# Reading a nanobody's interface on an MpsC-domain protein

The surface at issue is a mixed one. Part is helical, lined with methionine and leucine side chains; part is loop, with exposed backbone; and charged residues of both signs sit around them. It belongs to the Na+-translocating membrane potential-generating system MpsC domain-containing protein from Thermoanaerobacteraceae, and the binder is a single-domain antibody, a nanobody, that reaches it mainly through its three CDR loops.

Target: MKGMLESKINEEMIKITKEAIGRGAEAAKTRICEDMIIVRLSKSLTHEERQIISTAEGKRLVKELRQLLDEILKPKFTEMIMRLTGCQVVGIYRDINPEKGEYVYLFILDKNLEEDLKSR

Starting nanobody: QVQLVESGGGLVQAGGSLRLSCAASGSISRIFNEGWYRQAPGKQRELVAAIMGNGSPRYADSVKGRFTISRDNAKNTVYLQMNSLKPGDTAVYYCNLHAFEDDDLDDYWGQGTQVTVSS

This is the structural model for those sequences.
């Protein structure tokens, strides 16, 4: 049950990135632990981003651009999480590693989803 | 394999009530959750209410205290009782069901039923 839900979240995350901002993520890896959902999302650097990433200024600018684009994605991810889990999202934390083209999302839920799934 | 048919939508005056039904047919494995979603023109689809496999209900803040979700297991039907309707509740309402099928979590959607609340 938990593993099937994790897999479905992976599919939805990739679909949402493609539909909302045009360039979909290549992969997603989801883990449900207690009241948390952790998603590692892989989205490779563009050719333009690669040209500037080696400098401190370039790294900062790429990270800022990706953060702004993510403002479009966050409400869509939140709706999907609430729909698939039946839980409210009470917190969201995100960091972006521009050099690896990786996003990490941590969704905090209003209840222990891992335990709740055992009773469904 | 699973078909969802919504009914009960229509035109109603503000302050009125409607009851939506979502009848599920076909081979239904273990239900993970069911819910009602709505979408107004030009807006993103949003959760209205959901009921989990264990019967626990969930509501969007905008409808708490006014809407009630329930399930009749004998009829494989989920209901949304909508009271104290407001013009802002105007939307197409969709039924959604997630069920486990072997190695996968499948999702099913109804065709939608229009709810229009006039002032």
């Amino acid at each position: 049950m938990k593993g099937m839900l994790e897999s479905k979240i992976n599919e939805e995350m990739i679909k949402i990135t493609k539909e909302a901002i045009g360039r979909g993520a290549e992969a997603a890896k989801t883990r449900i632990c207690e009241d948390m959902i952790i998603v590692r999302l892989s989205k490779s650097l563009t050719h333009e981003e690669r040209q500037i990433i080696s400098t401190a200024e370039g790294k900062r600018l790429v990270k800022e651009l990706r953060q702004l684009l993510d403002e479009i994605l966050k409400p869509k991810f939140t709706e999907m999480i609430m729909r698939l889990t039946g839980c409210q999202v009470v917190g969201i934390y995100r960091d972006i590693n521009p050099e690896k083209g990786e996003y990490v999302y941590l969704f905090i839920l209003d209840k222990n989803l891992e335990e709740d799934l055992k009773s469904r | 394999q699973v078909q969802l048919v919504e009914s009960g939508g229509g035109l109603v005056q503000a302050g009125g009530s409607l009851r939506l039904s979502c009848a599920a047919s076909g081979s239904i494995s273990r239900i993970f959750n069911e819910g009602w979603y709505r979408q107004a023109p030009g807006k993103q689809r949003e959760l209205v209410a959901a009921i989990m496999g264990n019967g626990s209900p969930r509501y969007a803040d905008s409808v708490k205290g006014r809407f009630t979700i329930s399930r009749d297991n004998a009829k494989n039907t989920v209901y949304l009782q909508m009271n104290s309707l407001k013009p802002g509740d105007t939307a197409v309402y969709y039924c959604n069901l997630h069920a486990f099928e072997d190695d996968d979590l499948d999702d099913y959607w109804g065709q939608g039923t229009q709810v229009t609340v006039s002032s």

On the target, the helical part of the site includes M4, L5, K8, E79, M82, R83, L84, T85 and D116, and the loop part includes M1, G86, C87, Q88, D110, K111 and R120. Residues are numbered sequentially along each chain, not by an antibody scheme. The structures are computed, and so is every verdict on whether a mutation strengthens, weakens or preserves binding; nobody knows yet whether any of these designs really binds. Each mutant is compared with the parent, meaning the best design up to that point.

## 1. L105F

L105 sits in CDR3 of the starting nanobody, and this mutation exchanges a branched aliphatic side chain for an aromatic one. Binding-wise, the L105F variant is predicted to be impaired, so the parent stays as it is. Neither parent nor mutant settles into a reliable modelled position on the target, so there are no contacts from which to explain the result. Both side chains are hydrophobic, and the difference is one of shape and size.

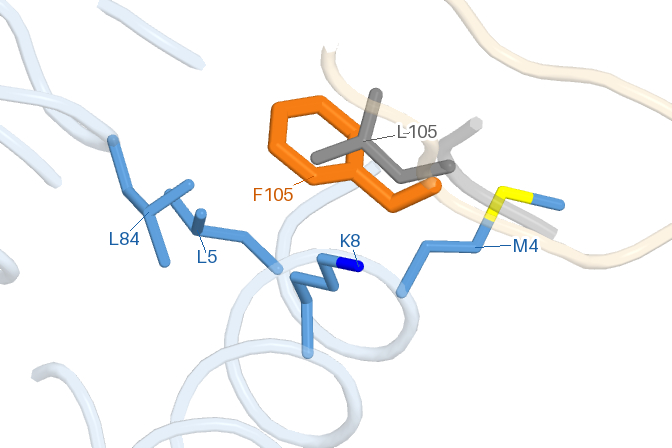
Close-up of L105F, with the old side chain in gray, the new one in orange and target residues M4, L5, K8 and L84 in blue. These views use one predicted model apiece and draw its polar contacts as dashes; some don't hold up in repeat predictions, and the text doesn't count them.

## 2. F100L and L105Y

Both mutations are in CDR3: F100L removes an aromatic ring, and L105Y adds one that carries a hydroxyl. Modeling suggests that, upon F100L and L105Y together, the binder loses affinity for the target, and neither is kept. Again no dependable placement exists before or after, so the contacts are silent, and the pair cannot be split into separate effects.

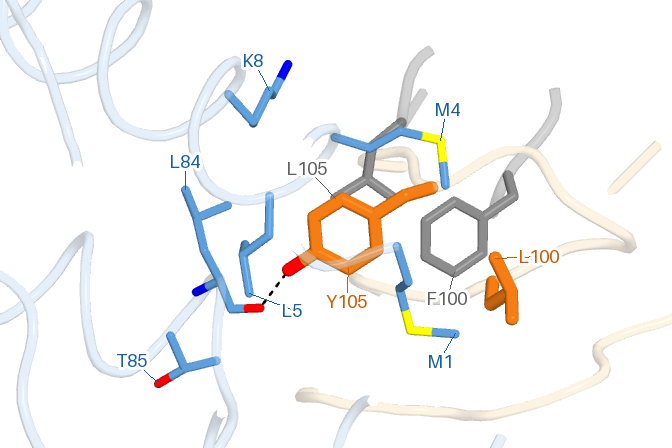
Close-up of F100L and L105Y, with target residues M1, M4, L5, K8, L84 and T85.

## 3. F32N

F32 lies in CDR1, and the mutation replaces its large hydrophobic ring with a small polar amide. Applied to the parent, F32N is predicted to favor binding, and N32 is carried forward. The parent has no trustworthy placement, but the mutant does. In it, the N32 side chain hydrogen-bonds to the backbone of target L84, and N32 also bonds to target R120 through both its backbone and its side chain. A likely reason is polarity: an amide can satisfy exposed backbone and a charged neighbor in a way that a phenyl ring cannot.

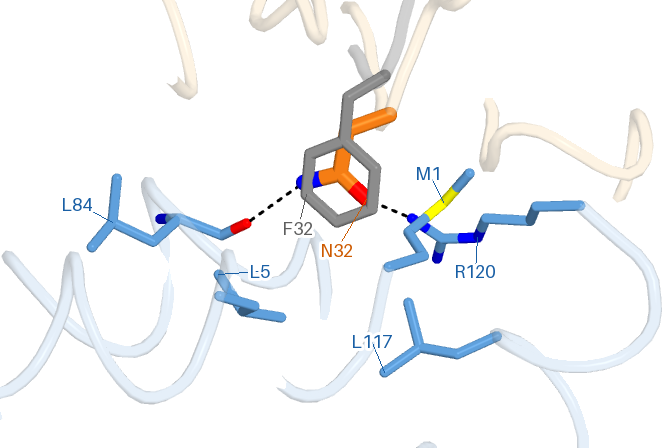
Close-up of F32N, with target residues M1, L5, L84, L117 and R120.

## 4. M52L and H98N

M52L, in CDR2, swaps one hydrophobic side chain for another; H98N, in CDR3, trades an imidazole for a smaller amide. Binding-wise, the double mutant is predicted to be improved, and both mutations join the parent. Yet the contacts at the two positions shrink. M52 lies against target G86, D116 and R120, while L52 keeps only G86 and R120. The H98 side chain bonds to the backbone of target R83 and rests on R83 and L84, whereas N98 merely grazes those two.

Elsewhere, binder R30 gains a side-chain bond to the backbone of target R120, and N33 shifts its bond from the backbone of L84 to that of R83. N32 loses its backbone bond to R120, and Y37 its bond to the backbone of M82. This mixed exchange does not explain the gain, nor does it show which mutation matters.

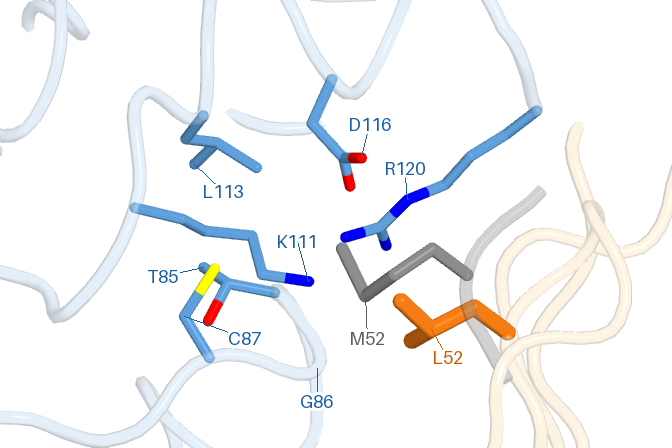
Close-up of M52L, with target residues T85, G86, C87, K111, L113, D116 and R120.

## 5. R58K and D104F

R58K, at the end of CDR2, keeps a positive charge on a different side chain; D104F, in CDR3, replaces an acid with an aromatic ring. Modeling suggests that, upon these two mutations, the binder loses a great deal of affinity for the target, and the parent is unchanged. In the parent, R58 bonds to the backbone of target G86 and forms a salt bridge with D110, though it also sits near the like-charged K111. D104 lies near target E11, another acid.

The mutant has no reliable placement, so what replaces these contacts is unknown. Lysine preserves the charge, so loss of charge at 58 cannot be the reason, and the two mutations remain entangled.

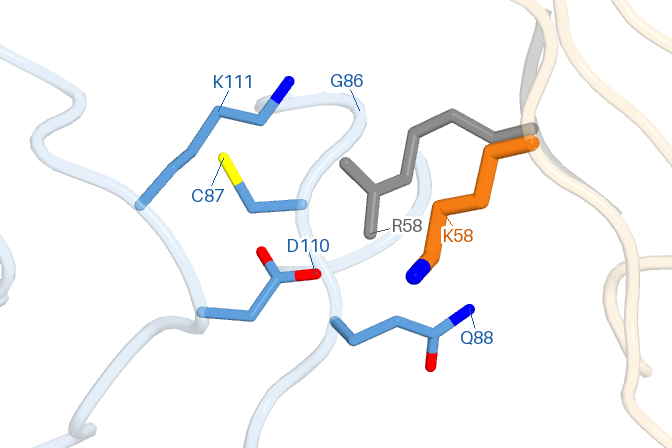
Close-up of R58K, with the variant laid onto the earlier design's pose and target residues G86, C87, Q88, D110 and K111.

## 6. N33M, G53R, P57L and L105F

Four mutations arrive together: N33M in CDR1, G53R and P57L in CDR2, and L105F in CDR3, the last now tested in a different parent. Applied to that parent, the set is predicted to favor binding, and all four are carried forward. The N33 side chain's bond to the backbone of target R83 gives way to M33 resting against R83. G53 only brushes target R120; R53 lies against G86, shares a backbone-to-backbone bond with it, and forms a salt bridge with D116. P57 has no lasting contact, while L57 bonds to Q88 through its backbone. L105 lies against K8, and F105 instead meets M1, M4 and L5.

The whole binder also shifts, moving R30 from target R120 to a salt bridge with D116, and N32 from its bond with R120 to contact with L84. A plausible contribution is the hydrophobic match between F105 and the methionines and leucine, but with four mutations and a moved binder, no single one can take the credit.

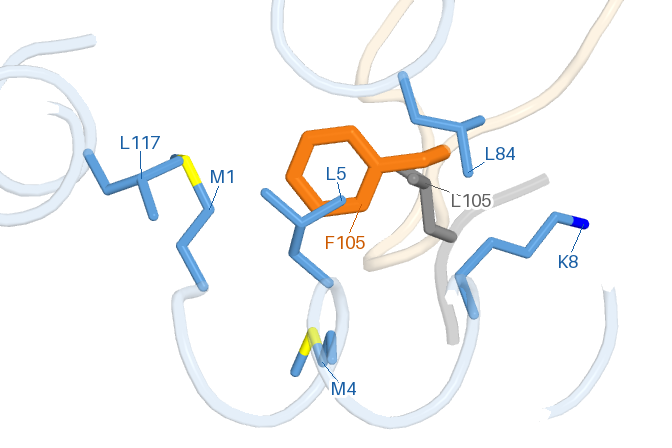
Close-up of L105F, with target residues M1, M4, L5, K8, L84 and L117.

## 7. R58Y

This mutation returns to CDR2 position 58, replacing the long, charged arginine with an aromatic tyrosine. Binding-wise, the R58Y variant is predicted to be improved, and Y58 is kept. In the shifted placement R58 no longer reaches D110; it lies against target M82, and so does Y58. The contact partner is therefore the same, and the contacts alone do not explain the gain. One inference is that an uncharged aromatic ring suits a methionine better than a charged side chain does.

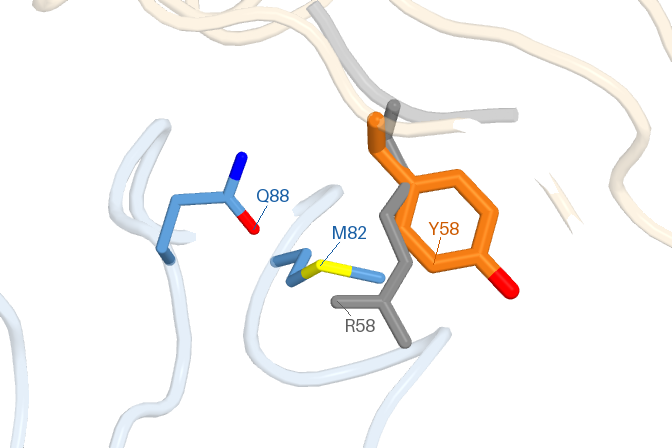
Close-up of R58Y, with target residues M82 and Q88.

## 8. E34I

E34 is in CDR1, and the mutation turns an acidic side chain into a hydrophobic one. Modeling suggests that, upon E34I, the binder retains its affinity for the target; the parent keeps E34. Neither side chain has a lasting contact with the target, which fits a neutral outcome.

The surroundings do move. Binder R30 loses its contact with target M1 and its bonds to D116, R53 comes to rest against the like-charged R120, and F105 adds L84. These changes go with no predicted net effect.

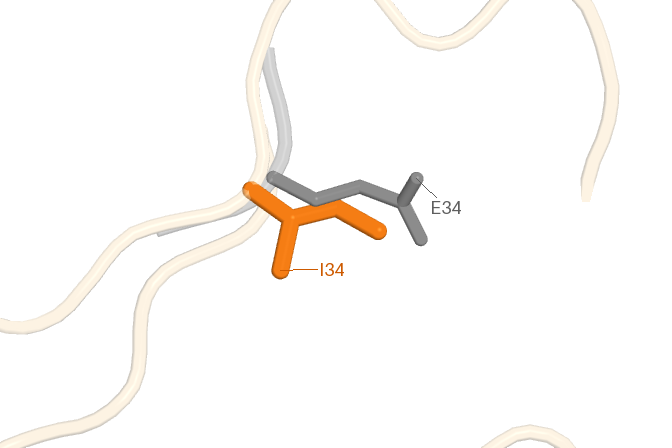
Close-up of E34I, where no target residue is close enough to be drawn.

## 9. F100I

F100 sits in CDR3, and here its aromatic ring becomes a smaller, branched aliphatic side chain. Applied to the parent, F100I is predicted to disfavor binding, and F100 stays. F100 lies against target M1 and M4; I100 keeps only M1. R30 and R53 also shift toward target R120, and R30 gives up D116, much as in the E34I mutant, where the prediction does not change. The smaller side chain's reduced coverage may therefore contribute in this parent.

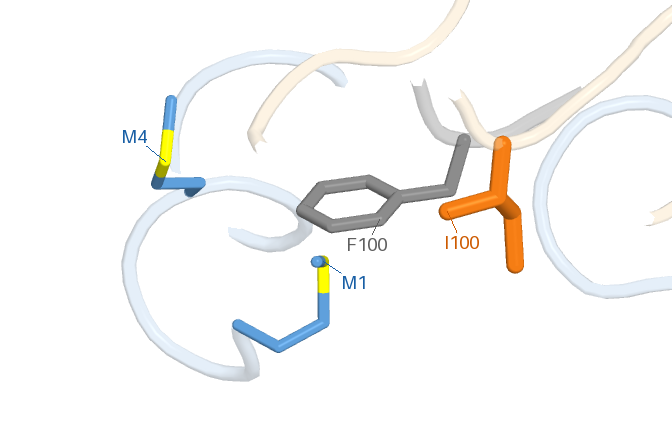
Close-up of F100I, with target residues M1 and M4.

## 10. N32S and F105R

N32S shortens a polar side chain in CDR1, and F105R puts a positive charge in place of an aromatic ring in CDR3. Binding-wise, the double mutant is predicted to be impaired, and neither mutation is kept. The N32 side chain bonds to the backbone of target L84 and rests on L84 and T85; S32 bonds instead to the backbone of R83 and G86. F105 lies against M4 and L5, whereas R105 bonds to the backbone of R83 and L84 and rests on L84.

R30 again leaves D116, and R53 moves onto R120. Hydrogen bonds are gained, but the hydrophobic contact with M4 and L5 disappears, which may be part of the cost. The share owed to N32S is unresolved.

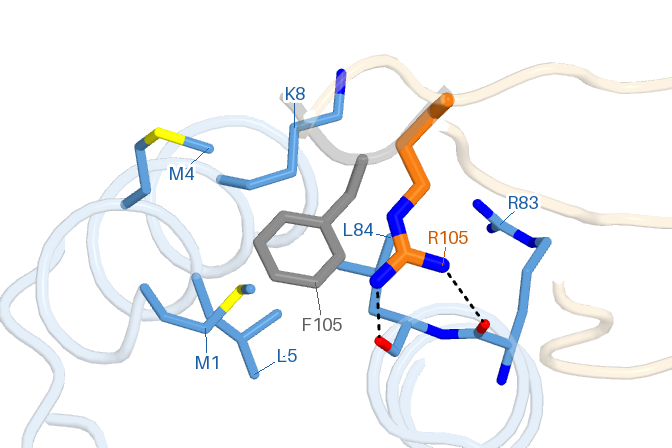
Close-up of F105R, with target residues M1, M4, L5, K8, R83 and L84.

## 11. R30N and S56K

R30N removes a positive charge from CDR1, and S56K adds one to CDR2. Modeling suggests that, upon this pair, the binder gains affinity for the target, and both mutations enter the parent. R30 touches target M1, forms a salt bridge with D116, and bonds to the backbone of D116 and S119; N30 only skims M1 and R120. S56 bonds to Q88, while K56 forms a salt bridge with D110.

N32 regains a bond to R120. R53 exchanges its salt bridge with D116 for contact with the like-charged R120, and N54 loses its bond to D110. The opposite charges of K56 and D110 offer a reasonable partial explanation, but the two mutations are not separated.

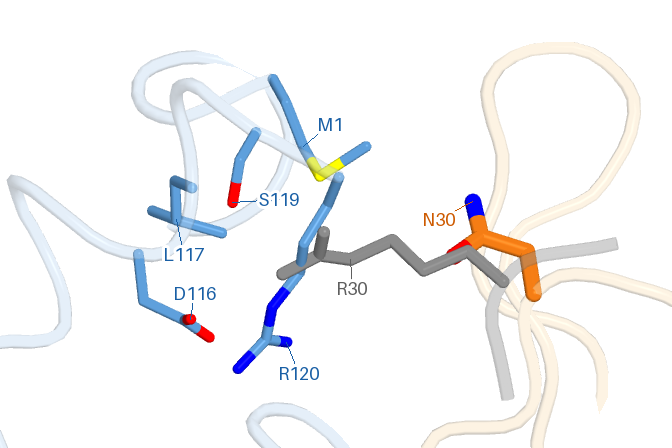
Close-up of R30N, with target residues M1, D116, L117, S119 and R120.

## 12. R53W

R53 is in CDR2, and the mutation replaces its charged side chain with a large aromatic one. Applied to the parent, R53W is predicted to disfavor binding, so R53 remains. Both residues share a backbone-to-backbone bond with target G86 and lie against G86 and R120. Tryptophan even removes the like charge near R120, which might be expected to help. The contacts do not explain this result.

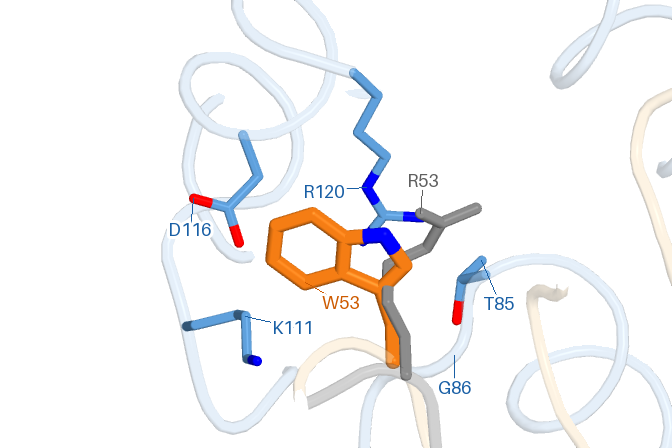
Close-up of R53W, with target residues T85, G86, K111, D116 and R120.

## 13. F100I

The same CDR3 mutation is now made in a parent that carries N30 and K56. Binding-wise, the F100I variant is predicted to be unchanged, and F100 is retained. F100 touches target M1 and M4; I100 touches M1 and R120, while F105 gains M1 and loses L84. M4 is lost here just as before, so that loss alone does not dictate the outcome. The new contact with R120 may offset it, and the effect of this mutation evidently depends on its surroundings.

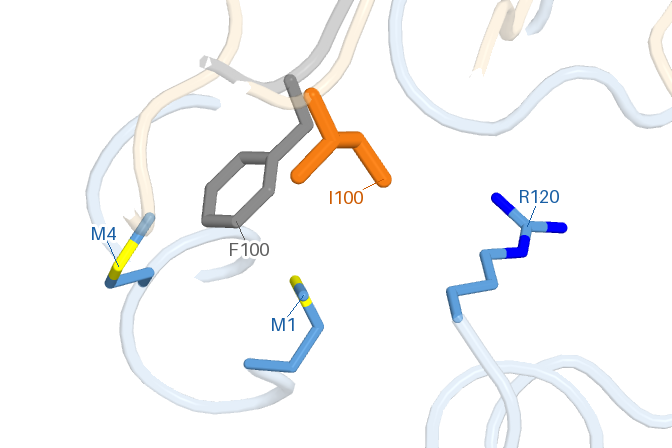
Close-up of F100I, with target residues M1, M4 and R120.

## 14. F100I and D107E

F100I is paired with D107E, also in CDR3, which lengthens an acidic side chain without changing its charge. Modeling suggests that, upon both mutations, the binder retains its affinity for the target, and the parent stands. I100 keeps M1 but not M4. D107 rests on target R83 and forms a salt bridge with it, whereas E107 only grazes it.

Nearby, N32 gains a side-chain bond to the backbone of R83 and trades contact with L84 for G86, while L52 moves from G86 to M82. These replacements may balance the lost salt bridge.

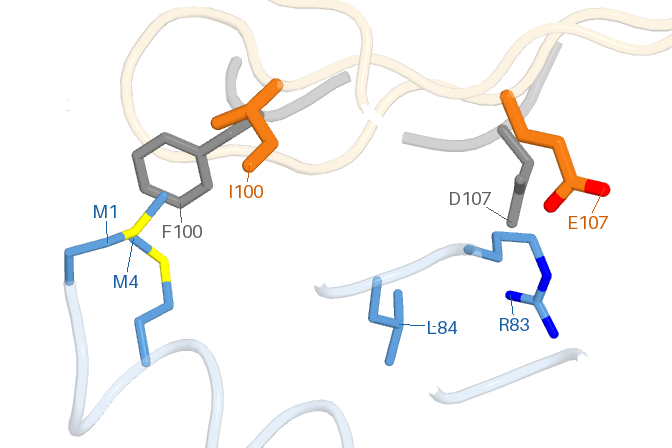
Close-up of F100I and D107E, with target residues M1, M4, R83 and L84.

## 15. L57I, N96D, D104E and F105D

L57I is in CDR2, and N96D, D104E and F105D are in CDR3; two are conservative, while the other two introduce acids. Applied to the parent, the set is predicted to disfavor binding, and none is kept. Position 57 grazes target Q88 and position 96 grazes R83, before and after alike, and position 104 makes no lasting contact either way.

The clear difference is at 105: F105 lies across M4, L5, K8 and L84, while D105 holds only K8, with a salt bridge. Losing that hydrophobic coverage is the likeliest contributor, though the set does not isolate it.

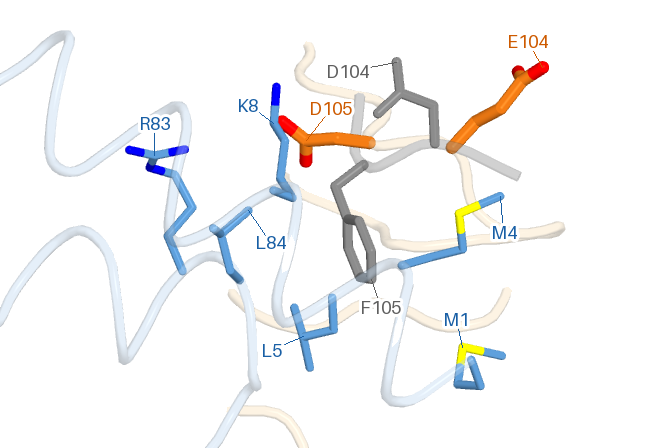
Close-up of F105D and D104E, with target residues M1, M4, L5, K8, R83 and L84.

## 16. E34I and D106L

E34I in CDR1 is combined with D106L in CDR3, so two acids become hydrophobic residues. Binding-wise, the double mutant is predicted to be unchanged, and the parent keeps both acids. Neither position contacts the target in a lasting way, before or after, in keeping with a neutral result. At a distance, D107 loses its salt bridge with target R83, N32 moves from L84 to G86, and L52 adds M82, with no predicted net cost.

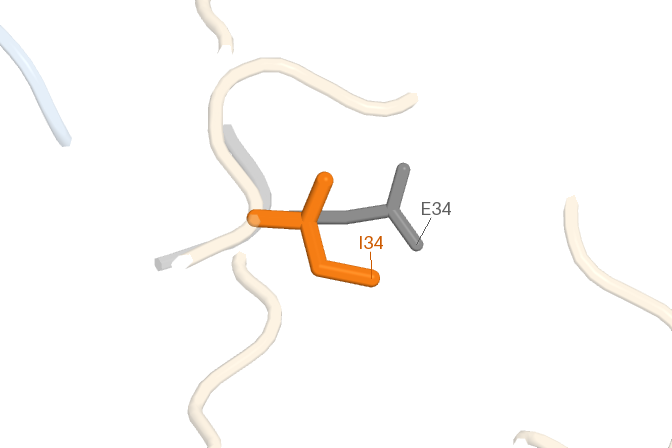
Close-up of E34I, where no target residue is close enough to be drawn.

## 17. N32D and F105E

N32D, in CDR1, turns an amide into an acid of similar size; F105E, in CDR3, turns an aromatic ring into an acid. Modeling suggests that, upon this pair, the binder loses a great deal of affinity for the target, and neither mutation is kept. The N32 side chain bonds to the backbone of L84 and to R120. D32 gains a salt bridge with R120 but loses the bond to L84. F105 covers M4, L5, K8 and L84, while E105 holds K8 and R83 through salt bridges.

D107 also loses its salt bridge with R83. The new ionic contacts apparently do not repay the lost amide bond and hydrophobic contact, though the two effects cannot be divided.

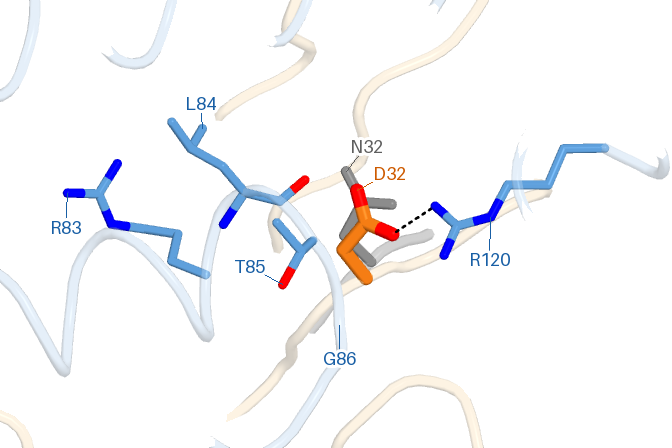
Close-up of N32D, with target residues R83, L84, T85, G86 and R120.

## 18. N32S and D107E

N32S shortens the CDR1 side chain, and D107E lengthens the acid in CDR3. Applied to the parent, the pair is predicted to disfavor binding, and the parent remains. S32 keeps one side-chain bond, to the backbone of target R83, and loses the contacts with L84 and R120. E107 retains the salt bridge with R83 but comes near the like-charged E12.

D103 also loses M4, and F105 loses L5. Serine's smaller size may explain the thinner contact at 32, but the fall in predicted binding belongs to the pair.

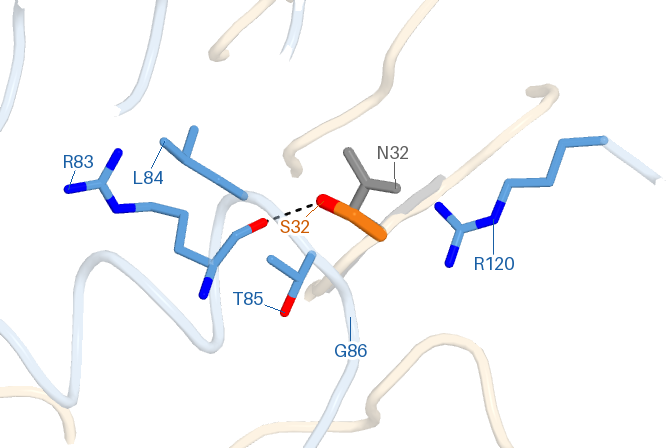
Close-up of N32S, with target residues R83, L84, T85, G86 and R120.

## The best design and what this target wants

The best design is the mutant that gained R30N and S56K. Relative to the starting nanobody it carries R30N, F32N, N33M, M52L, G53R, S56K, P57L, R58Y, H98N and L105F. It is predicted to bind far better than the start, and its modelled placement is confident.

Final nanobody: QVQLVESGGGLVQAGGSLRLSCAASGSISNINMEGWYRQAPGKQRELVAAILRNGKLYYADSVKGRFTISRDNAKNTVYLQMNSLKPGDTAVYYCNLNAFEDDDFDDYWGQGTQVTVSS

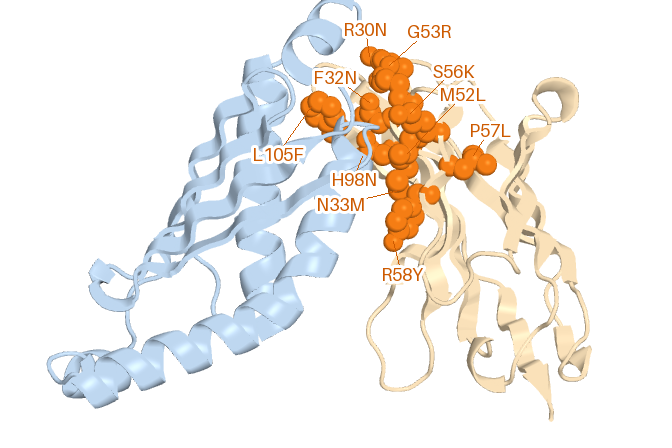
The whole final complex, with the target in pale blue, the binder in pale orange and the side chains that differ from the start as orange spheres.

The predictions favor a binder that treats this surface as two neighboring problems. Around target M1, M4, L5 and L84, they favor hydrophobic side chains from CDR3. Position 105 is the center of this patch, and phenylalanine serves it in the final placement. Arginine, aspartate and glutamate there all accompany losses, always alongside other mutations. The benefit of phenylalanine is itself conditional: L105F alone is unfavorable in the starting design and appears in a gain only within a set of four. Position 100 also meets the methionines, but isoleucine is unfavorable in one parent and neutral in a later one.

Where the helix ends at R83 and L84 and the loop begins at G86, the predictions favor a polar side chain of the right size at position 32. Asparagine beats phenylalanine in a direct comparison; serine and aspartate appear only in losing pairs. Tyrosine at 58, against M82, is a clear single-mutation gain over arginine. Arginine at 53 is favored over tryptophan, for reasons the contacts leave open.

Charge appears useful where it has a partner: K56 with target D110, and D107 with R83. The first arrived with another mutation, and the second can be lost without a predicted penalty, so neither is proven essential. What the predictions most consistently advise against is trading the hydrophobic contact at 105 for a charge, even when that charge finds a salt bridge.